# Replacements in a nanobody against a Megamonas DNA alkylation repair enzyme

The target is a DNA alkylation repair enzyme from Megamonas, or possibly one domain of it: MQKNNDILQILFSYQDKNYAQFVQKLLPKNIDRENIKIIGIRLPQLRKITKDLVKNDWQEFLNQNTNEYFEQIMLEGFVIAYAPIDVNAKQKLIQNFLPKINNWSICDSFCASFQLKTKDKDLYLSFIKNYLNSPNEYELRFAIVMLLDYYLTEDFADNTLQLVYNTKDISYSVNMAKAWAFSKYFAFYPDKGLKFLQTKSLSKDVFKMTCQKIRDSHRVSSRYKEALKNL

The starting nanobody, numbered sequentially along its chain, is: QVQLVESGGGMVQPGGSLRLSCAASGFSLSKYHMSWVRRAPGKGPEWVSYILYPDGEKLYADSVKGRFTISRDNAKNTLYLQMNSLKPEDTALYYCARFDSSTLDFDYWGQGTQVTVSS

Co-folded model of the target and the binder:
């Protein structure tokens, strides 16, 4: 408990209550949104704290960390992602952490933290595939966001598209992640992306979300945005 | 590319009013969470107000509630901060900033506009 209390003291020293209110409003409108305790710390500061923890006593932190505050959960995810351990040991930490994820911002910031190396991509992909049929919305979102973050390079992109296409539309959070993945694929491979949207059967919600994300993208040319109007 | 340009600052007496503008280019202002941030001399940044995408919900720091109003004009792609009942402690460089939901951080800032409240 002493390590947890020390970390909480550090977190509260950076508290911005107005930012905490802003973050609370970013979360989806549901019961979990109103019950989440938020200290109000910006991500760059949390990442600085993570870098310090990873160099020192990150294992003691993981053993003692509680799930009381939004930033405690987010910090735990960052420490797991940054920890200098092999992929198999890290997978066990990920398995234990995933049930703690209760909102999209913790999920997405966790996924963004991995800094996957090319040599590890096949091992991580095998692990990610275990979650592609999960009935838990944030486990499924984790899998989709990991794919869109790291597996849209040319050697993986078409497989990623098929894997995401085959996932079930189990929640708004999952559907938004699917749309994000499809729109990012489209941005990287617009001819293939357009063909995918013309030929595959997406739900009305996912299709609409995907097209909107493409229209909002700075990476997609006006030629391809115009082509969307014909769908 | 993406630019934010603040204007409308100046010197004003206590109790006075100013309206700040932030002209946005390279993106649609209505598609992003936006904020006004101020930095007083010798102090760190203070996020004084937010306007949220998509429904335009507004948030204010306790220090400015009831005196400041954030708004936007989608046709002009411009963010505003109406500042009433100004106090000397409102003296600061005021920035507008765009929130990037994918990184959970503010990614683009203007150069700032100076507001000075003194007799």
């Amino acid at each position: 408990m002493q390590k947890n209390n020390d970390i909480l003291q550090i977190l509260f020293s950076y508290q911005d209550k107005n930012y905490a209110q802003f973050v609370q409003k970013l979360l989806p409108k549901n019961i979990d949104r109103e019950n989440i305790k938020i200290i109000g710390i910006r991500l760059p500061q949390l990442r600085k704290i993570t870098k310090d923890l990873v160099k020192n006593d990150w294992q003691e932190f993981l053993n003692q960390n509680t799930n009381e505050y939004f930033e405690q959960i987010m910090l735990e995810g960052f420490v797991i992602a940054y920890a200098p351990i092999d992929v198999n040991a890290k997978q066990k930490l990920i398995q234990n952490f995933l049930p703690k994820i209760n909102n999209w911002s913790i999920c997405d910031s966790f996924c963004a933290s991995f800094q996957l190396k090319t040599k590890d991509k096949d091992l991580y992909l095998s692990f990610i595939k275990n979650y592609l049929n999960s009935p838990n919305e944030y486990e499924l979102r984790f899998a989709i966001v990991m794919l869109l973050d790291y597996y849209l390079t040319e050697d993986f992109a078409d497989n990623t598209l098929q894997l995401v296409y085959n996932t079930k539309d189990i929640s708004y959070s999952v559907n938004m992640a699917k749309a994000w993945a499809f729109s990012k694929y489209f941005a990287f491979y617009p001819d293939k992306g357009l063909k995918f949207l013309q030929t595959k059967s997406l739900s009305k919600d996912v299709f609409k979300m995907t097209c909107q994300k493409i229209r909002d993208s700075h990476r997609v040319s006006s030629r391809y945005k115009e082509a969307l109007k014909n769908l | 590319q993406v630019q934010l340009v603040e204007s409308g600052g100046g010197m004003v007496q206590p109790g006075g009013s100013l309206r700040l503008s932030c002209a946005a280019s390279g993106f649609s202002l209505s598609k992003y969470h936006m904020s006004w941030v101020r930095r007083a001399p010798g102090k760190g940044p203070e996020w004084v107000s937010y306007i949220l995408y998509p429904d335009g919900e507004k948030l204010y720091a306790d220090s400015v509630k009831g005196r400041f109003t954030i708004s936007r004009d989608n046709a002009k792609n411009t963010l505003y901060l109406q500042m009433n009942s100004l106090k000397p402690e409102d003296t600061a460089l005021y920035y507008c900033a765009r929130f990037d939901s994918s990184t959970l951080d503010f990614d683009y800032w203007g150069q700032g506009t100076q507001v000075t409240v003194s007799s």

All structures and binding effects described here are computed predictions, not experimental findings.

## Y50F and L59Y

The model suggests that Y50F with L59Y leaves affinity far lower than before. In the starting binder's CDR2, Y50 lies against target N18 and F22, and L59 against target Q21 and F22. The mutant removes a hydroxyl at one site and adds a bulky ring at the other. It cannot be placed reliably on the target, and neither replacement can be blamed alone. The starting design remains the parent sequence, the best so far and the basis for the next mutant.

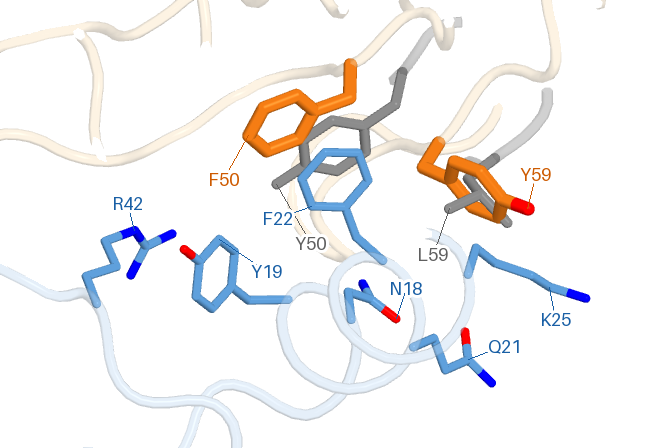
Y50F and L59Y near target N18, Q21 and F22, with old side chains gray, new ones orange and target residues blue. Throughout, dashed lines are the polar contacts of just the one model drawn; the text counts only contacts that most of the models share.

## L59H

Think of L59H as a large downgrade to predicted binding. Leucine offers target Q21 and F22 a branched, nonpolar surface, whereas histidine brings a flat, polar ring, and no convincing complex emerges. Leucine's shape and hydrophobicity probably suit this spot better, and L59 stays.

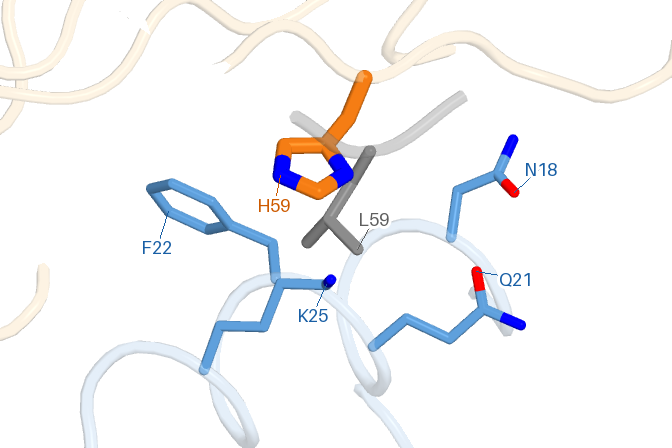
L59H beside target Q21, F22 and K25.

## S101I and L104Y

Introduce S101I and L104Y into CDR3 and what you get is an improvement in predicted binding. Binder S101 only grazes target W104, while isoleucine rests against it, plausibly covering more of the nonpolar indole. Binder Y104 keeps leucine's contacts with target L43, W104 and S105 and also reaches L26 and F70. Elsewhere, binder Y50 picks up target Y19. Either replacement could be responsible, and both enter the parent sequence.

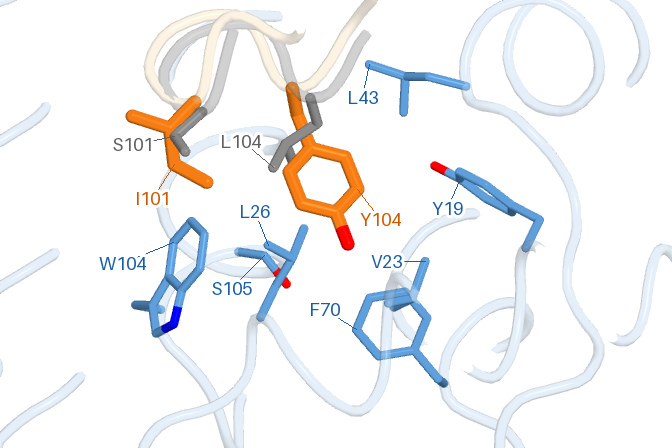
S101I and L104Y among target L26, L43, F70, W104 and S105.

## T103M and Y104I

The model suggests that T103M with Y104I leaves affinity higher than the parent sequence's. Binder residue 103 merely brushes target L43, whether threonine or methionine. Binder I104 gives up target L26 and F70, keeps L43, W104 and S105, and adds S109, while framework A61 meets target N18. A compact, branched side chain may fit here better than a long aromatic one, although the two replacements are not tested separately. Both are carried forward.

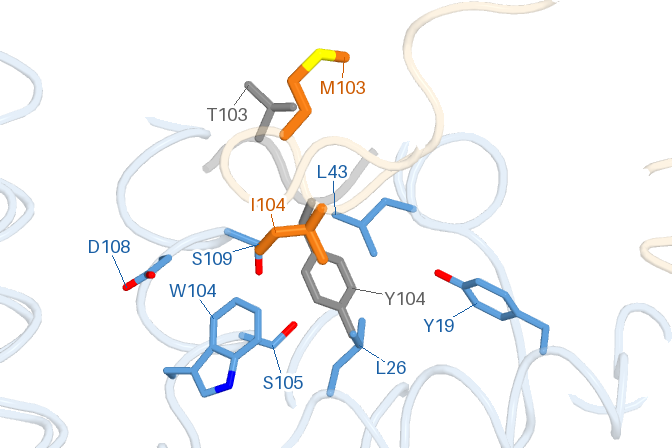
T103M and Y104I with target L43, W104, S105 and S109.

## Y50F

Think of Y50F on its own as an upgrade to modelled binding. The ring touches target N18, Y19 and F22 with or without its hydroxyl. The difference appears at binder framework W47, which gains a backbone hydrogen bond to target D16 and packing against D16 and Y19. Losing the hydroxyl may let this region settle closer.

F50 joins the parent sequence. In hindsight, L59Y is the likelier culprit in the first mutant, though CDR3 has also changed since then.

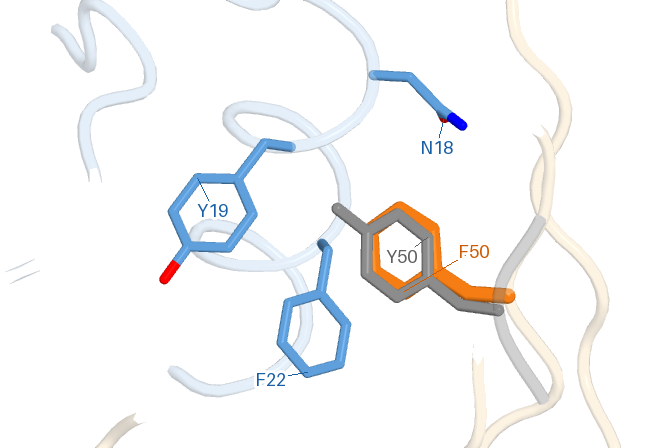
Y50F next to target N18, Y19 and F22.

## F99N

Introduce F99N and what you get is a steep decline in predicted binding. In CDR3, F99 lies across target F22 and L26, a hydrophobic patch on one face of a helix. With asparagine, the binder finds no dependable placement, presumably because a small, polar amide cannot cover that patch as a phenyl ring does. F99 is retained.

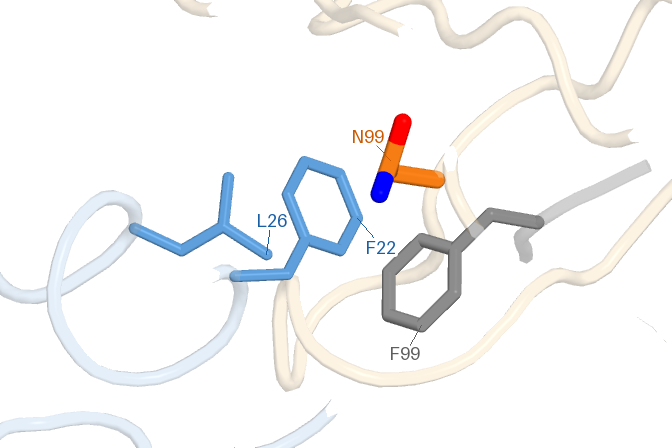
F99N facing target F22 and L26.

## F106M

The model suggests that F106M leaves affinity much lower than before. Binder F106, in CDR3, sits against the rings of target Y19 and F22, but methionine makes no lasting contact. The loss spreads: binder V48 loses its backbone hydrogen bond to target N18, and binder F50 parts from target N18 and Y19. Hydrophobicity alone seems insufficient, and the rigid ring may also brace its neighbours. The parent sequence keeps F106.

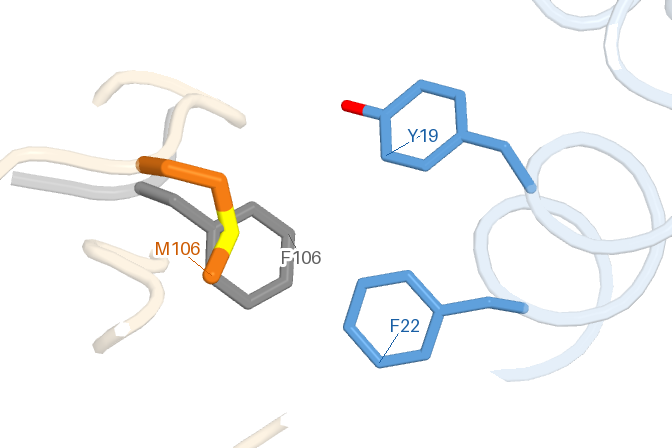
F106M beside target Y19 and F22.

## H33L and L59S

Think of H33L with L59S as a major downgrade to computed binding. In CDR1, H33 contacts target F22 and L26, whereas leucine scarcely reaches L26. Binder L59 spans target Q21, F22 and K25 in the parent sequence, and serine keeps only K25.

The binder also shifts: its E46 meets target N18, and its W47 trades target D16 and Y19 for Q21 and F22. Both replacements withdraw from F22, which may explain the movement. Neither is kept.

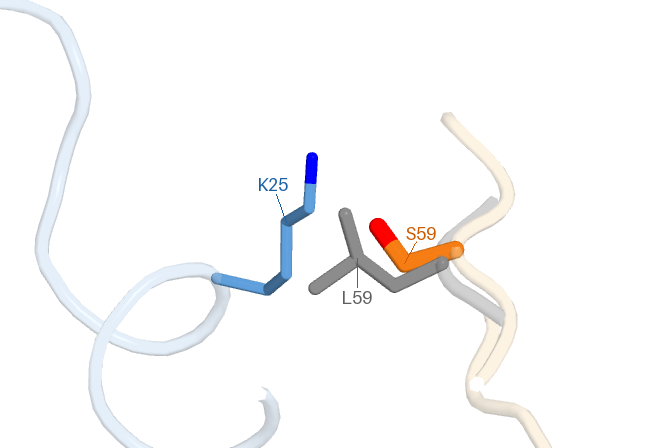
L59S near target K25, with the old binder laid onto the new pose.

## H33F and F106M

Introduce H33F with F106M and predicted binding falls sharply. Binder H33 normally meets target F22 and L26, and binder F106 meets Y19 and F22, but this mutant has no well-defined bound position. Since F106M is very damaging alone, we learn little about phenylalanine at 33 except that it fails to compensate. The parent sequence stands.

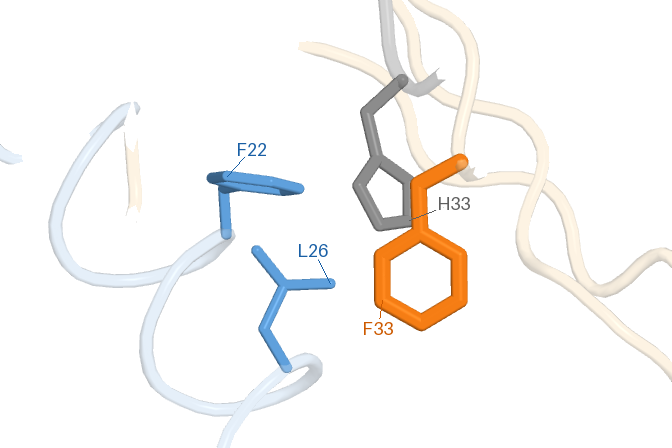
H33F with target F22 and L26.

## F50Y and D105E

The model suggests that F50Y with D105E leaves affinity far below that of the parent sequence. Binder Y50 still touches target N18, Y19 and F22, but as the hydroxyl returns, binder W47 loses target D16 and Y19. Binder D105 forms a salt bridge with target R42 and rests on P44. Glutamate keeps only P44, suggesting that length matters as well as charge.

Gains elsewhere do not make up the difference: binder K31 pairs with target D216, and binder I101 and S102 touch target L26 and W180, respectively. The mutant is set aside.

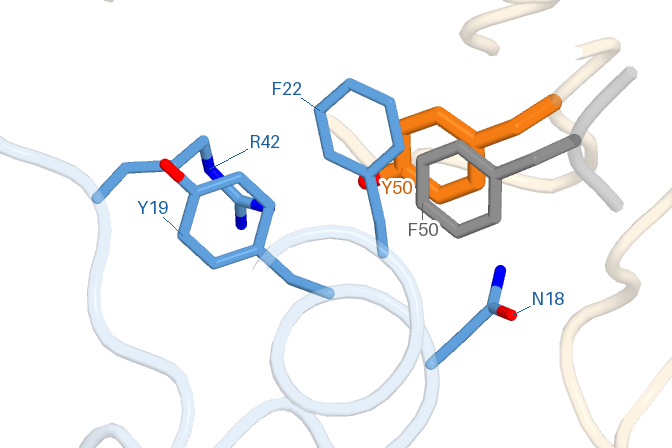
F50Y among target N18, Y19, F22 and R42.

## E57Q and I104T

Think of E57Q with I104T as a downgrade to expected binding. At binder position 57, in CDR2, glutamine still lies along target K25 but lacks the charge for glutamate's salt bridge. The smaller, more polar threonine at binder 104 retains target L43 and loses W104, S105 and S109. Either loss could account for the result, and the parent sequence is unchanged.

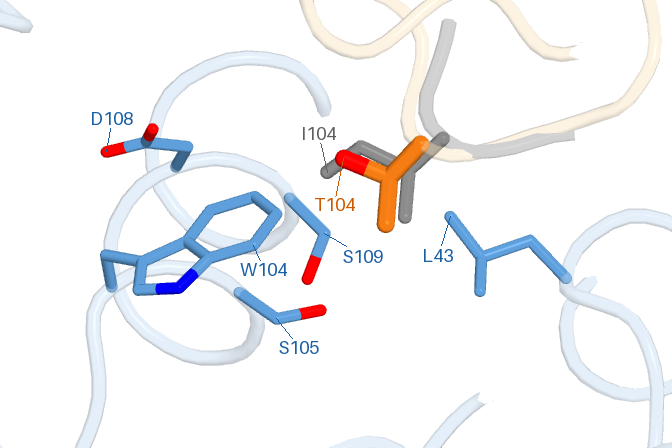
I104T near target L43, W104, S105 and S109.

## E57W and D105F

Introduce E57W and D105F and what you get is a large decline in modelled binding. Bulky, uncharged rings replace the acids that form salt bridges with target K25 and R42, respectively, and no trustworthy arrangement of the complex results. Lost charge pairing and crowding are both plausible causes. The parent sequence keeps both acids.

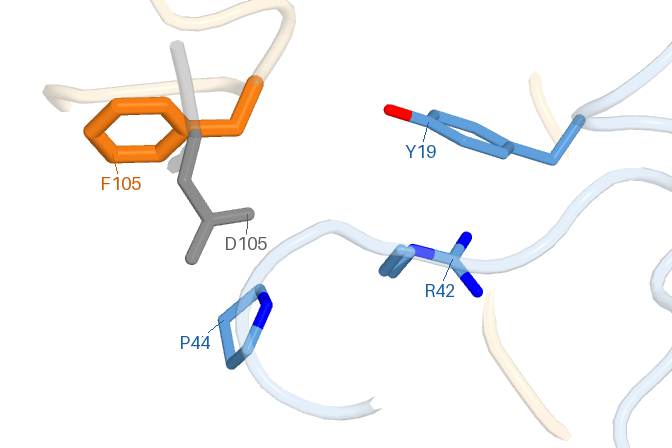
D105F beside target Y19, R42 and P44.

## D105Y and F106Y

The model suggests that D105Y with F106Y leaves affinity greatly reduced. The first removes the charge that pairs with target R42, and the second adds a hydroxyl to the ring lying against target Y19 and F22. Burying a hydroxyl without a hydrogen-bond partner can be costly, but the mutant's placement is too uncertain to show whether that happens. Neither replacement is adopted.

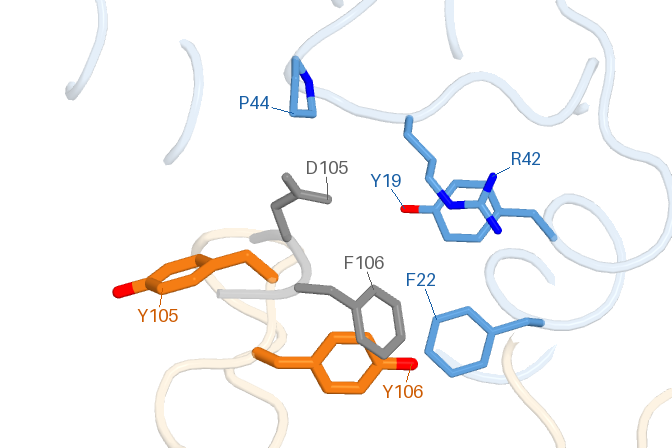
D105Y and F106Y with target Y19, F22, R42 and P44.

## F50W and E57R

Think of F50W with E57R as a severe downgrade to predicted binding. Binder W50 keeps target N18 and F22 but loses Y19, and binder W47 again parts from target D16 and Y19. Like tyrosine, tryptophan may be too large for the closest fit. Meanwhile, binder R57 replaces the salt bridge with a positive charge near target K25 and K29, where repulsion is likely. The parent sequence retains F50 and E57.

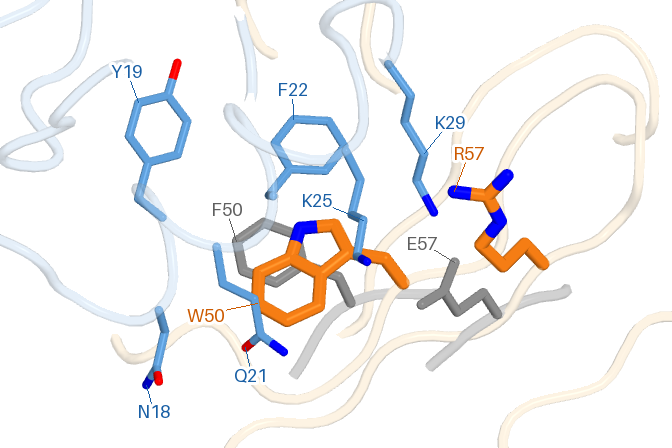
F50W and E57R near target N18, Y19, F22, K25 and K29.

## F99D and I101L

Introduce F99D with I101L and computed binding drops steeply. Aspartate puts a charge where binder F99 covers target F22 and L26, and leucine changes the branching of the side chain resting on target W104. No reliable complex is found. The resemblance to F99N points toward position 99, though the effect of I101L alone is unknown. Neither is carried forward.

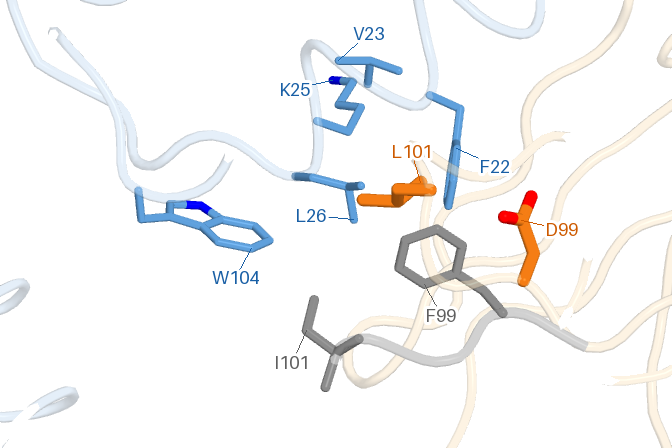
F99D and I101L near target F22, L26 and W104, with the mutant laid onto the earlier design's pose.

## The final design

The best design overall carries Y50F, S101I, T103M and L104I. It is predicted to bind far better than the starting nanobody, through a confidently modelled interface.

Its sequence is: QVQLVESGGGMVQPGGSLRLSCAASGFSLSKYHMSWVRRAPGKGPEWVSFILYPDGEKLYADSVKGRFTISRDNAKNTLYLQMNSLKPEDTALYYCARFDISMIDFDYWGQGTQVTVSS

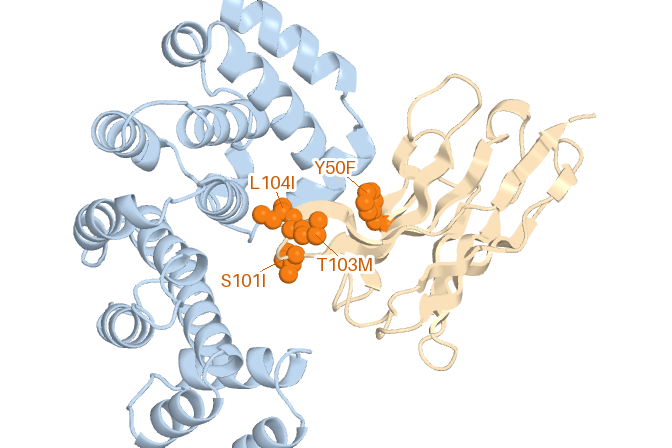
The whole final complex, with the target pale blue, the binder pale orange and side chains that differ from the start as orange spheres.

## What this target wants from a binder

The predictions favor close, largely nonpolar coverage of the target helix around Y19, F22 and L26. Phenylalanine is the preferred side chain among those tried at binder positions 50, 99 and 106, as is leucine at 59. Binder H33 and L52 complete the ring of contacts around target F22, while framework W47 and V48 add backbone hydrogen bonds in the region of target D16 and N18.

Near target L43 and W104, the predictions favor branched hydrophobic residues, with isoleucine at binder 101 and 104. They also favor acids opposite the target's positive charges: binder E57 for K25 and binder D105 for R42. These preferences come from paired replacements and are less certain, and binder M103 has no clear contact role.

The predictions argue against polar residues at binder 59 or 99, a flexible chain at 106, rings larger than phenylalanine at 50, and removing or reversing the charges that make the salt bridges.